The target is an HTH arsR-type domain-containing protein: MNKCSHSYTETIFDMEMLLYKKQAAMAKAIGHPIRIAALEFVAGGEQCVCDIAEAVGTERSNLSKHLSVMVNAGVLASRKDGLKVMYRVKTPCVVRFLDCLKDCLKEQAAEQRKILDAMG

The starting binder is a nanobody (VHH) of 118 residues: QVKLEESGGGLVQAGGSLRLSCAASGSTDRIYKMGWFRQAPGKEREFVADIYLNLDYTYYADSVKGRFTIYRDNYKNTVYLQMNSLKPEDTAVYYCNAKPLGSIGSYWGQGTQVTVSS

The two are predicted to dock like this:
């Protein structure tokens, strides 16, 4: 139906930009050292905010702000368990993405070592 | 310290099946992911499959997707790789791998040989 001058190419671009915005939001949600550390800890199983704060080494109030960012982005989910708030991984593929980044860092370090060894 | 023991390898004809097992022992409470890699003669070790023990999440290399299934038993310390519709190119030494929280490194098993004859 050609009822408006809107082109098919413009429609496709608008849909792809919306996807890019959603991808960017998810990436921003994990783009902080505290949030990466918290996510890795919770990847070992559901955890209360107190235990996460201890493992990450930050104050509970600061951690709660970071956890909210990840919940709002759909990376973590929370639930109340009595007086505790529990956090679990909602999107496991994000944890795998972080594992891929670790592998990349490991490869970069190994290549640097080969260069240094060749110089000796 | 975590120790990994693989078992279940052997010789099988193409189209056949094998089930590999990896039993983890020692300080296993911080292991969040276990998986399988394989290495054929003259080739680099390659990823096969893994399982996130506490996330109910598995992932497969494209070359084995649909033929291999990774799963764990109720005890959390043993992971299995069910290998169906085996092909000669699946011939390799299969290594178990386990990753602990808060580390860039991992634990490796000694490997178990899988040989698929045509």
């Amino acid at each position: 139906m050609n009822k408006c001058s809107h082109s098919y190419t413009e429609t496709i671009f608008d849909m792809e930009m919306l996807l890019y915005k959603k991808q960017a939001a998810m990436a921003k949600a994990i783009g902080h050292p505290i949030r990466i550390a918290a996510l890795e800890f919770v990847a070992g199983g559901e955890q209360c905010v107190c235990d996460i704060a201890e493992a990450v080494g930050t104050e509970r109030s600061n951690l709660s702000k970071h956890l909210s960012v990840m919940v709002n982005a759909g990376v973590l989910a929370s639930r109340k368990d009595g007086l505790k708030v529990m956090y679990r991984v909602k999107t496991p593929c994000v944890v795998r993405f972080l594992d891929c980044l670790k592998d990349c860092l490991k490869e970069q370090a190994a290549e640097q070592r080969k260069i240094l060894d060749a110089m000796g | 310290q975590v120790k990994l023991e693989e078992s279940g390898g052997g010789l099988v004809q193409a189209g056949g099946s094998l089930r590999l097992s990896c039993a983890a022992s020692g300080s296993t409470d911080r292991i969040y992911k276990m998986g399988w890699f394989r290495q054929a003669p003259g080739k680099e070790r390659e990823f096969v499959a893994d399982i996130y023990l506490n996330l109910d999440y598995t992932y497969y290399a494209d070359s084995v997707k649909g033929r291999f299934t990774i799963y764990r038993d109720n005890y959390k310390n043993t992971v299995y790789l069910q290998m169906n519709s085996l092909k000669p190119e699946d011939t390799a030494v299969y290594y178990c791998n386990a990753k602990p929280l808060g580390s860039i490194g991992s634990y490796w098993g000694q490997g178990t040989q899988v040989t698929v004859s045509s």

The site is mostly helical. The binder's CDR2 covers a largely nonpolar patch formed by target A43, V89, P92, C93 and V95. Beside it, target R96, D99, K102, D103 and K106 form a charged helix face that meets all three CDRs, and CDR3 also reaches target E40 and G44.

All structures and outcomes here come from a structural model, so they are plausible predictions that no experiment has checked. Residues are numbered sequentially along each chain, without an antibody numbering scheme.

## Trial 1: N54T

What does N54T, which puts a branched polar side chain in CDR2, do to the starting design?

It is predicted to weaken binding. Both residues lie against target G44 and G45, but threonine hydrogen-bonds to the backbone of target A43 instead of G44. Next door, binder L55 loses contact with target A43 and V95, which may contribute to the loss.

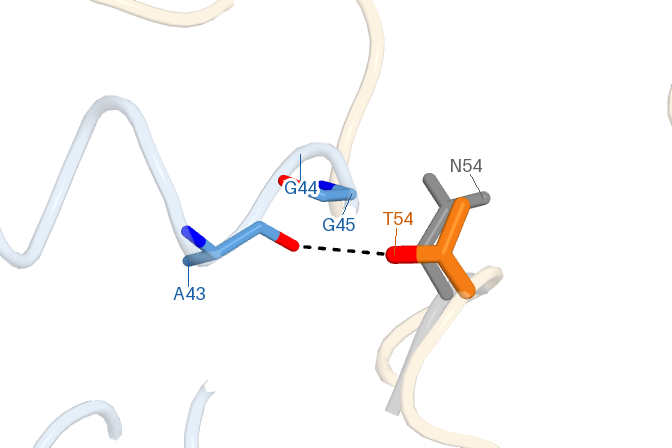
N54T beside target A43, G44 and G45, with the old side chain in gray, the new one in orange and the target's residues in blue. Dashes in these pictures mark polar contacts in a single prediction; the text goes by what most predictions agree on, which may be fewer bonds.

## Trial 2: K33R+D50Q+L101R

How does the design fare with K33R+D50Q+L101R, one change in each CDR?

The result is a large predicted loss. Binder R33 keeps the salt bridge to target D99, and R101 trades target G44 for F41. Neutral Q50, however, cannot replace the salt bridge from binder D50 to target R96, and the bridge from binder K99 to target D103 also disappears. These broken charge pairs are a likely cause, though no single change is isolated.

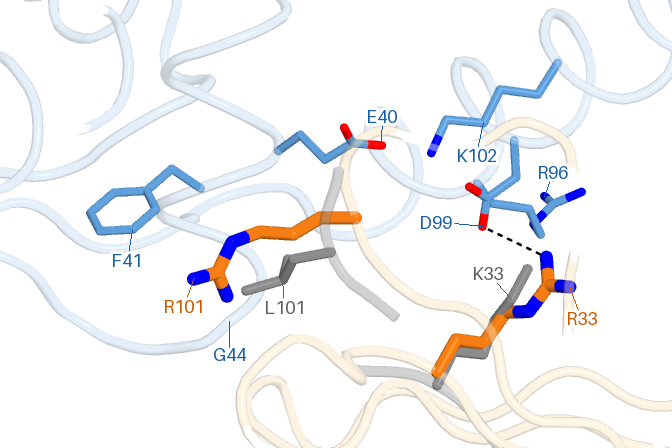
L101R and K33R with target E40, F41, G44, R96, D99 and K102.

## Trial 3: K33L+Y52N+Y59Q

What follows when K33L+Y52N+Y59Q replaces a CDR1 lysine and two CDR2 tyrosines?

Binding is predicted to weaken greatly. The model cannot place this binder reliably, so its new contacts are unknown. Previously, binder K33 and Y52 bonded to target D99, and both tyrosines lay against target R96. Removing that charge and both rings together probably leaves too little to hold the helix.

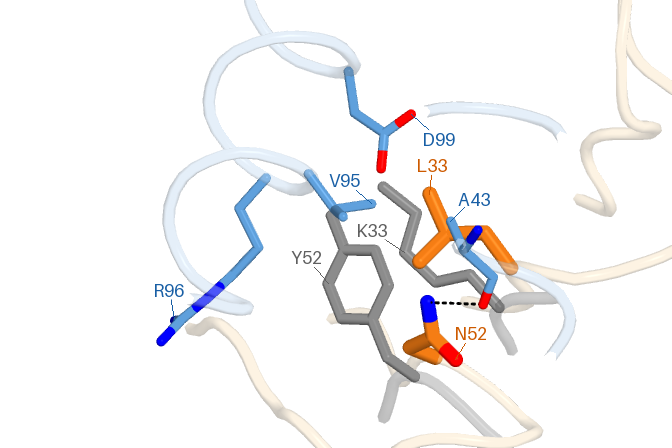
Y52N and K33L with target A43, V95, R96 and D99.

## Trial 4: I104F

Does an aromatic ring in CDR3, from I104F, make a difference?

Predicted binding stays about level, and the change is not kept. Isoleucine touches only target K106, while phenylalanine also reaches target K102 and L105 and adds a backbone hydrogen bond to K106. Binder N54 loses its hydrogen bond to target G44. Broader contact need not mean a better design.

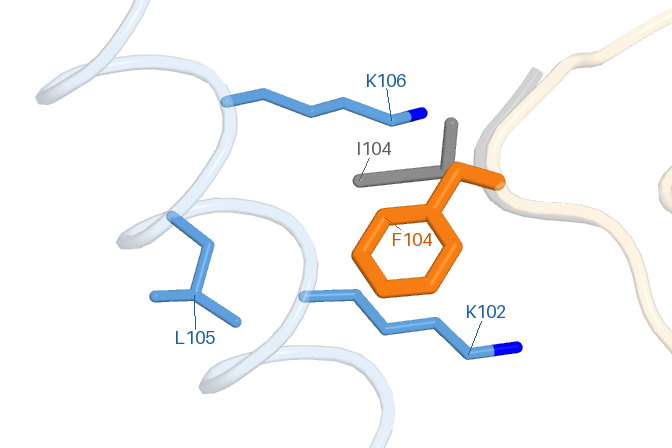
I104F beside target K102, L105 and K106.

## Trial 5: L55I

L55I moves the branch point of a CDR2 side chain; what is the effect?

This brings a predicted loss. Leucine fits among target A43, V89, P92 and V95, whereas isoleucine retains only V89 and P92. The bond from binder N54 to target G44 goes too. Since both side chains are nonpolar and equal in size, shape appears to matter here.

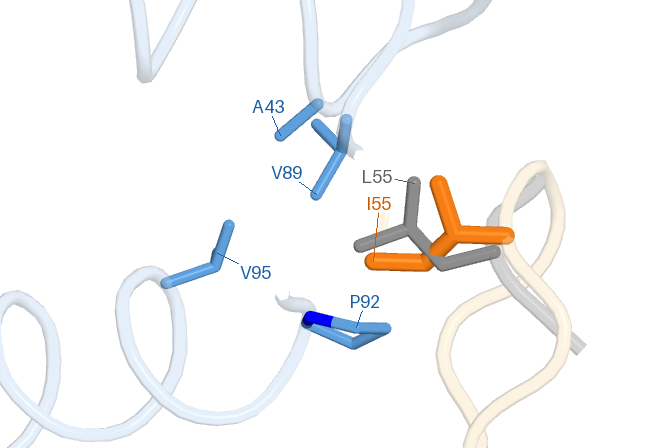
L55I among target A43, V89, P92 and V95.

## Trial 6: G102F

What happens when G102F replaces a CDR3 glycine with a bulky ring?

It is predicted to strengthen binding, and it joins the running best. Glycine only grazes target E40. Phenylalanine rests against target A37, E40 and F41, and its backbone hydrogen-bonds to E40. Covering this partly nonpolar surface probably supplies the gain, which comes even though binder N54 loses its bond to target G44.

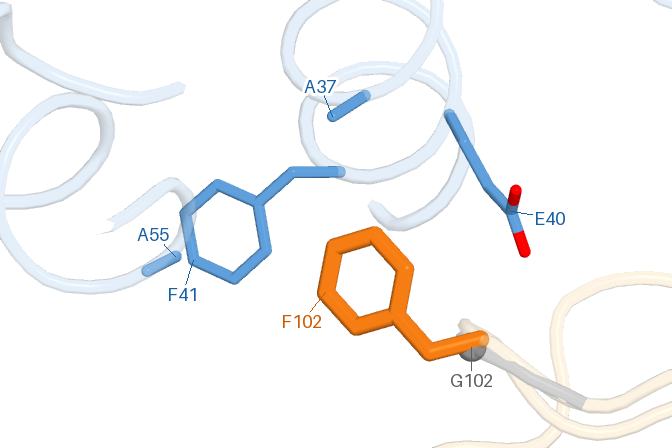
G102F with target A37, E40, F41 and A55.

## Trial 7: Y32I+S103L+I104T

How does the running best respond to Y32I+S103L+I104T, spanning CDR1 and CDR3?

It suffers a large predicted loss. Binder Y32 touches target A43 and hydrogen-bonds to target D99, while I32 merely brushes target G44. Binder L103 finds no lasting partner, and T104 meets target K106 through a backbone bond instead of packing. Losing the tyrosine is a plausible cause, but the three changes cannot be separated.

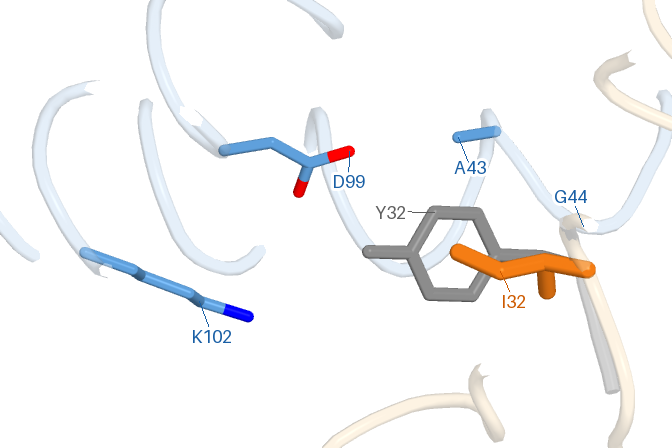
Y32I with target A43, G44, D99 and K102.

## Trial 8: I104F

With binder F102 now in place, what does I104F do?

It leaves predicted binding essentially unchanged and is set aside. The ring again spreads over target K102, L105 and K106, with a backbone bond to K106, and binder F102 now reaches target A55. These added contacts bring no evident benefit.

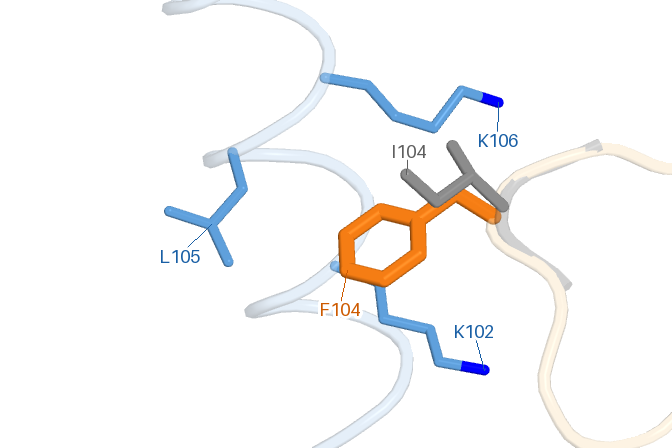
I104F next to target K102, L105 and K106.

## Trial 9: L101I+G105D+S106D

What comes of L101I+G105D+S106D, which reshapes one CDR3 side chain and adds two acids?

The set gives a predicted gain, and all three changes carry forward. Binder I101 keeps target E40 and exchanges G44 for F41. Where S106 had no stable contact, binder D106 forms a salt bridge with target K106, despite sitting near the acidic target D103. Binder D105, like the glycine it replaces, has no lasting partner, while F102 gains target A55. The charge pair and the altered packing may both help.

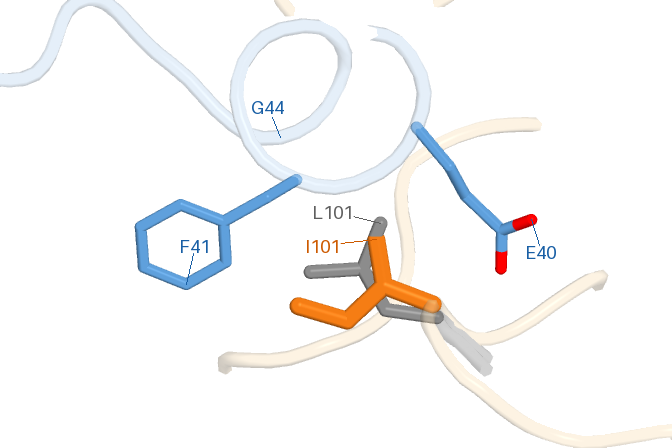
L101I with target E40, F41 and G44.

## Trial 10: Y52F

Y52F removes a single hydroxyl from CDR2; how does the design respond?

Binding is predicted to weaken. Tyrosine lies against target V95 and R96 and hydrogen-bonds to target D99, but phenylalanine keeps only V95. Binder L55 and Y57 also lose target A43 and R96, respectively, so the hydroxyl may help seat the whole loop.

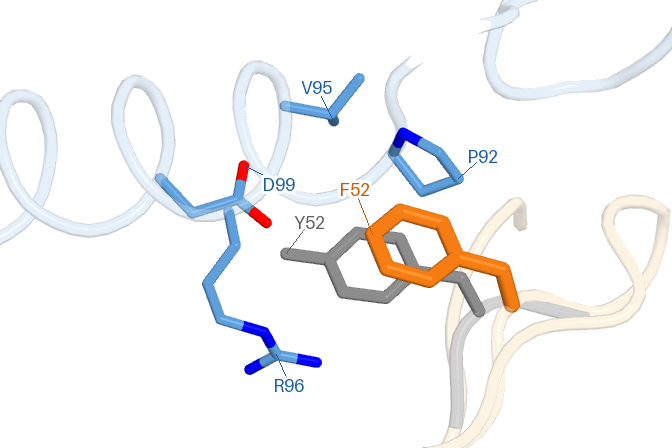
Y52F with target P92, V95, R96 and D99.

## Trial 11: Y32H

What is the effect of a smaller, more polar ring in CDR1, through Y32H?

The outcome is a predicted loss. Histidine preserves the hydrogen bond to target D99 but gives up tyrosine's packing against target E40, A43 and D99. Binder F102 also loses target A55. The hydrogen bond alone seems insufficient without the larger ring.

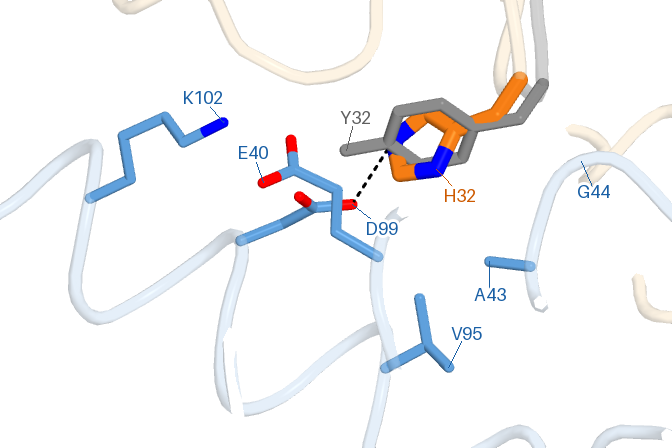
Y32H with target E40, A43, G44, V95, D99 and K102.

## Trial 12: I104L

How does I104L, a swap between isomers in CDR3, compare with the running best?

The two are about even in predicted binding, so isoleucine stays. Leucine adds contact with target K102 and retains the backbone hydrogen bond to target K106, a bond that requires no particular side chain.

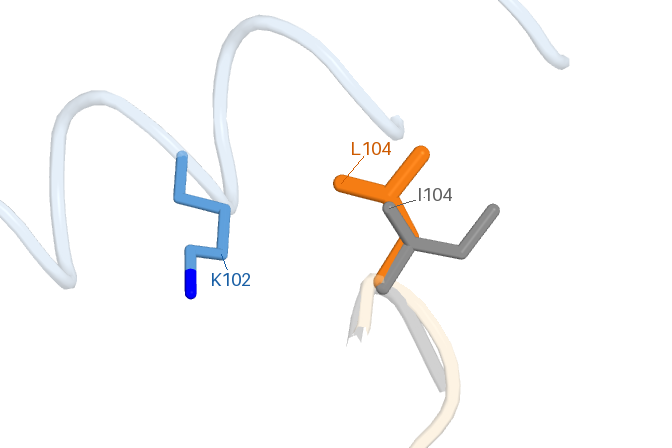
I104L beside target K102.

## Trial 13: I104F

What does I104F do now that binder D105 and D106 follow it in the loop?

Once more there is no appreciable predicted change, and it is not adopted. The backbone bond to target K106 persists, and the ring adds packing against target K102, L105 and K106. The same result in three backgrounds suggests that extra bulk here earns little.

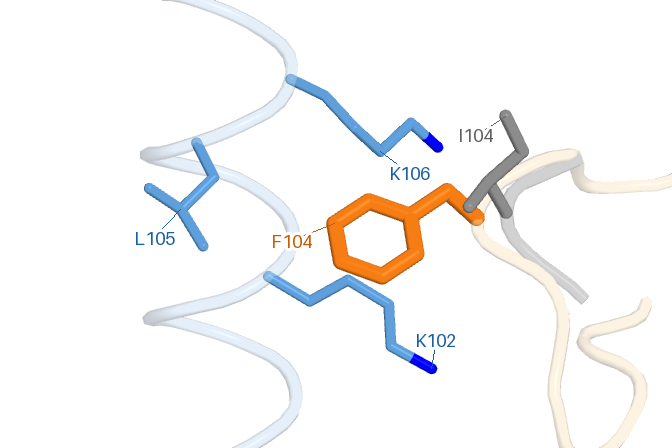
I104F with target K102, L105 and K106.

## Trial 14: P100V

What happens when P100V takes the proline out of CDR3?

This change is predicted to strengthen binding and enters the running best. The contacts do not explain why: both residues only skim target E40, and binder I101 loses its contact with E40. Releasing proline's backbone constraint might let the loop settle better, but that is conjecture.

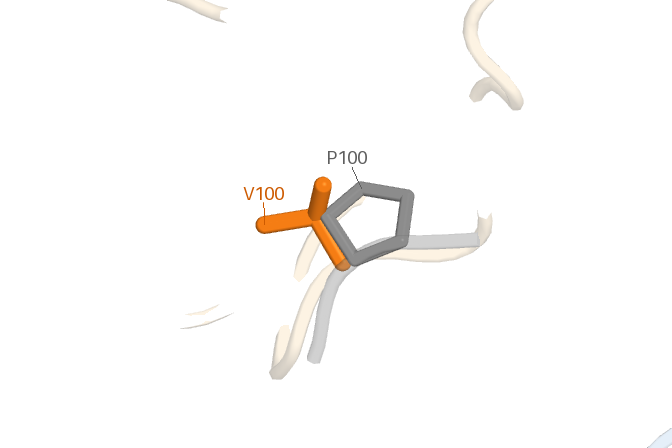
P100V, with no target residue near enough to be drawn.

## Trial 15: K33Y+N54T+D105Q

Where does K33Y+N54T+D105Q, which alters all three CDRs, leave the design?

Predicted binding holds roughly steady, and none of the changes is kept. Binder Y33 loses lysine's salt bridge to target D99 but also removes a positive charge near target R96. Binder T54 adds a bond to the backbone of target A43 as L55 loses that residue, and binder position 105 stays peripheral. Since N54T alone gave a predicted loss earlier, opposing effects may cancel here, or the new background may tolerate it.

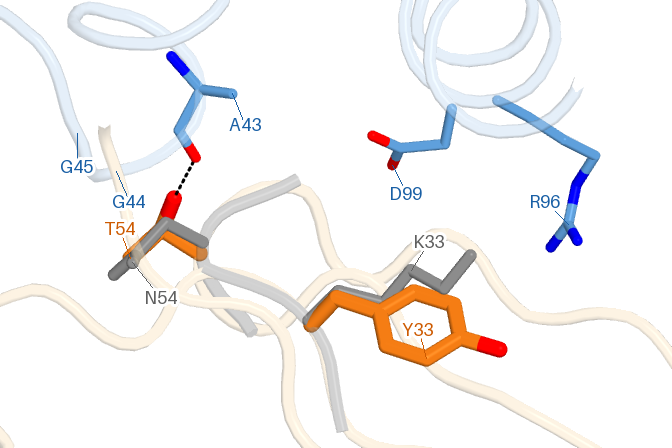
N54T and K33Y with target A43, G44, G45, R96 and D99.

## Trial 16: N54P+Y59E+I104V

What results from N54P+Y59E+I104V, with two changes in CDR2 and one in CDR3?

A large predicted loss results, which the contacts do little to explain. Binder P54 still meets target G44 and G45, E59 still meets target R96, and V104 keeps the backbone bond to target K106. Only binder L55's contact with target A43 disappears. Proline may strain the loop, or glutamate may be a poor substitute for a ring against arginine.

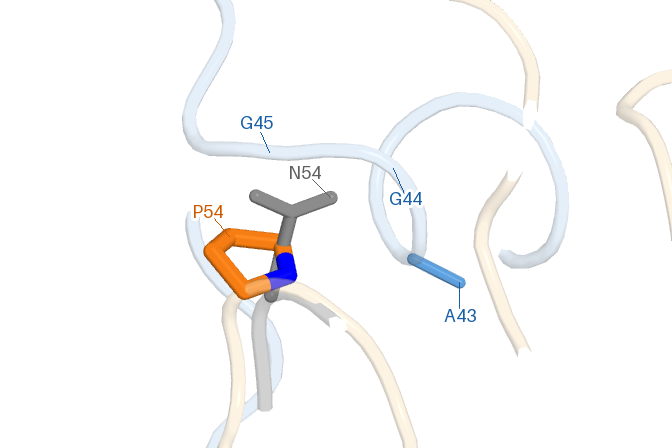
N54P beside target A43, G44 and G45.

## Trial 17: Y57F+K99R+F102G

How does Y57F+K99R+F102G, two conservative swaps and a return to glycine, turn out?

Together they are predicted to weaken binding. In CDR2, F57 retains tyrosine's contacts with target P92, C93 and R96, and in CDR3, R99 adds a salt bridge to target D99. Binder G102 keeps the backbone bond to target E40 but uncovers target A37, F41 and A55. Given trial 6, the missing ring is the likeliest cause.

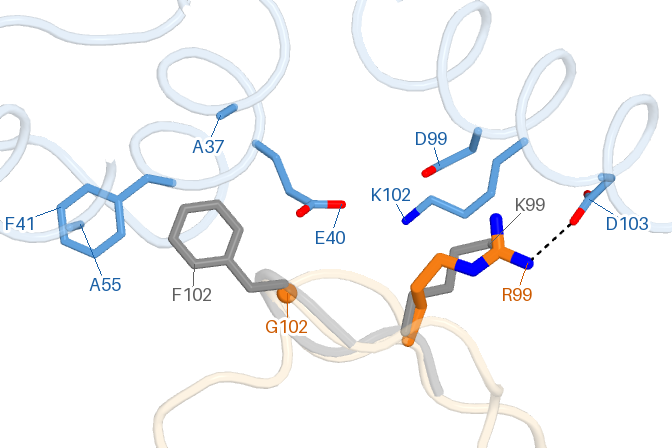
K99R and F102G with target A37, E40, F41, A55, D99, K102 and D103.

## Trial 18: K99R

What does K99R do in CDR3 on its own?

It is about neutral for predicted binding, and lysine stays. Lysine forms a salt bridge with target D103 and sits near target K106. Arginine bridges both target D99 and D103 but approaches target K102 as well as K106, so added attraction and repulsion may balance. This argues against K99R as the main cause of the loss in trial 17.

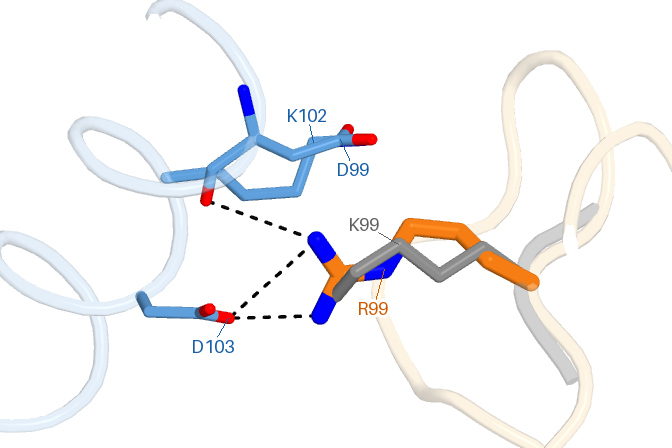
K99R with target D99, K102 and D103.

## Trial 19: K99E

What if K99E reverses the charge at the same position?

The reversal gives a predicted loss. The salt bridge to target D103 vanishes, and glutamate sits close to the acidic target D99 and D103. With lysine and arginine performing alike, positive charge appears to be what this position needs.

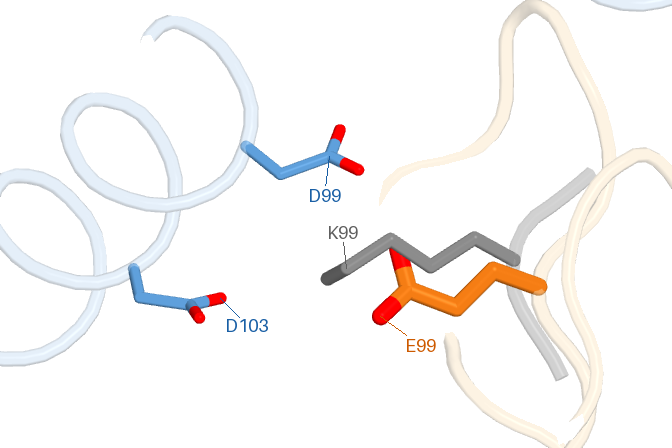
K99E beside target D99 and D103.

## The resulting design

The overall best is the design from trial 14, carrying P100V+L101I+G102F+G105D+S106D, all in CDR3. It shows a large predicted gain over the start, and its interface is modelled with confidence.

Its sequence is: QVKLEESGGGLVQAGGSLRLSCAASGSTDRIYKMGWFRQAPGKEREFVADIYLNLDYTYYADSVKGRFTIYRDNYKNTVYLQMNSLKPEDTAVYYCNAKVIFSIDDYWGQGTQVTVSS

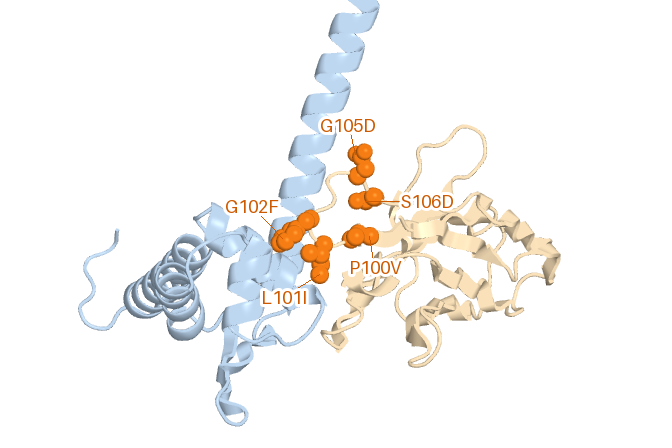
The whole final complex, with the target in pale blue, the binder in pale orange and the side chains that differ from the start as orange spheres.

## What this target wants

In CDR1 and CDR2, the predictions favor tyrosines at binder positions 32 and 52, each combining ring packing with a hydrogen bond to target D99. They prefer leucine to isoleucine at binder position 55, on the nonpolar patch, and lean toward asparagine at 54. Binder D50, Y57 and Y59 surround target R96 with an acid and two rings, although none was changed alone.

In CDR3, the predictions favor a positive side chain at binder position 99, facing target D99 and D103, and phenylalanine at 102, covering target A37, F41 and A55. Valine is preferred to proline at 100, for unclear reasons. Binder I101, D105 and D106 are supported only as a group, with D106 pairing with target K106. Binder position 104 accepts isoleucine, leucine or phenylalanine about equally.

The predictions argue against an acid at binder position 99, a smaller side chain at 32, removing the hydroxyl at 52 or the ring at 102, and combinations that strip away the acid or rings around target R96.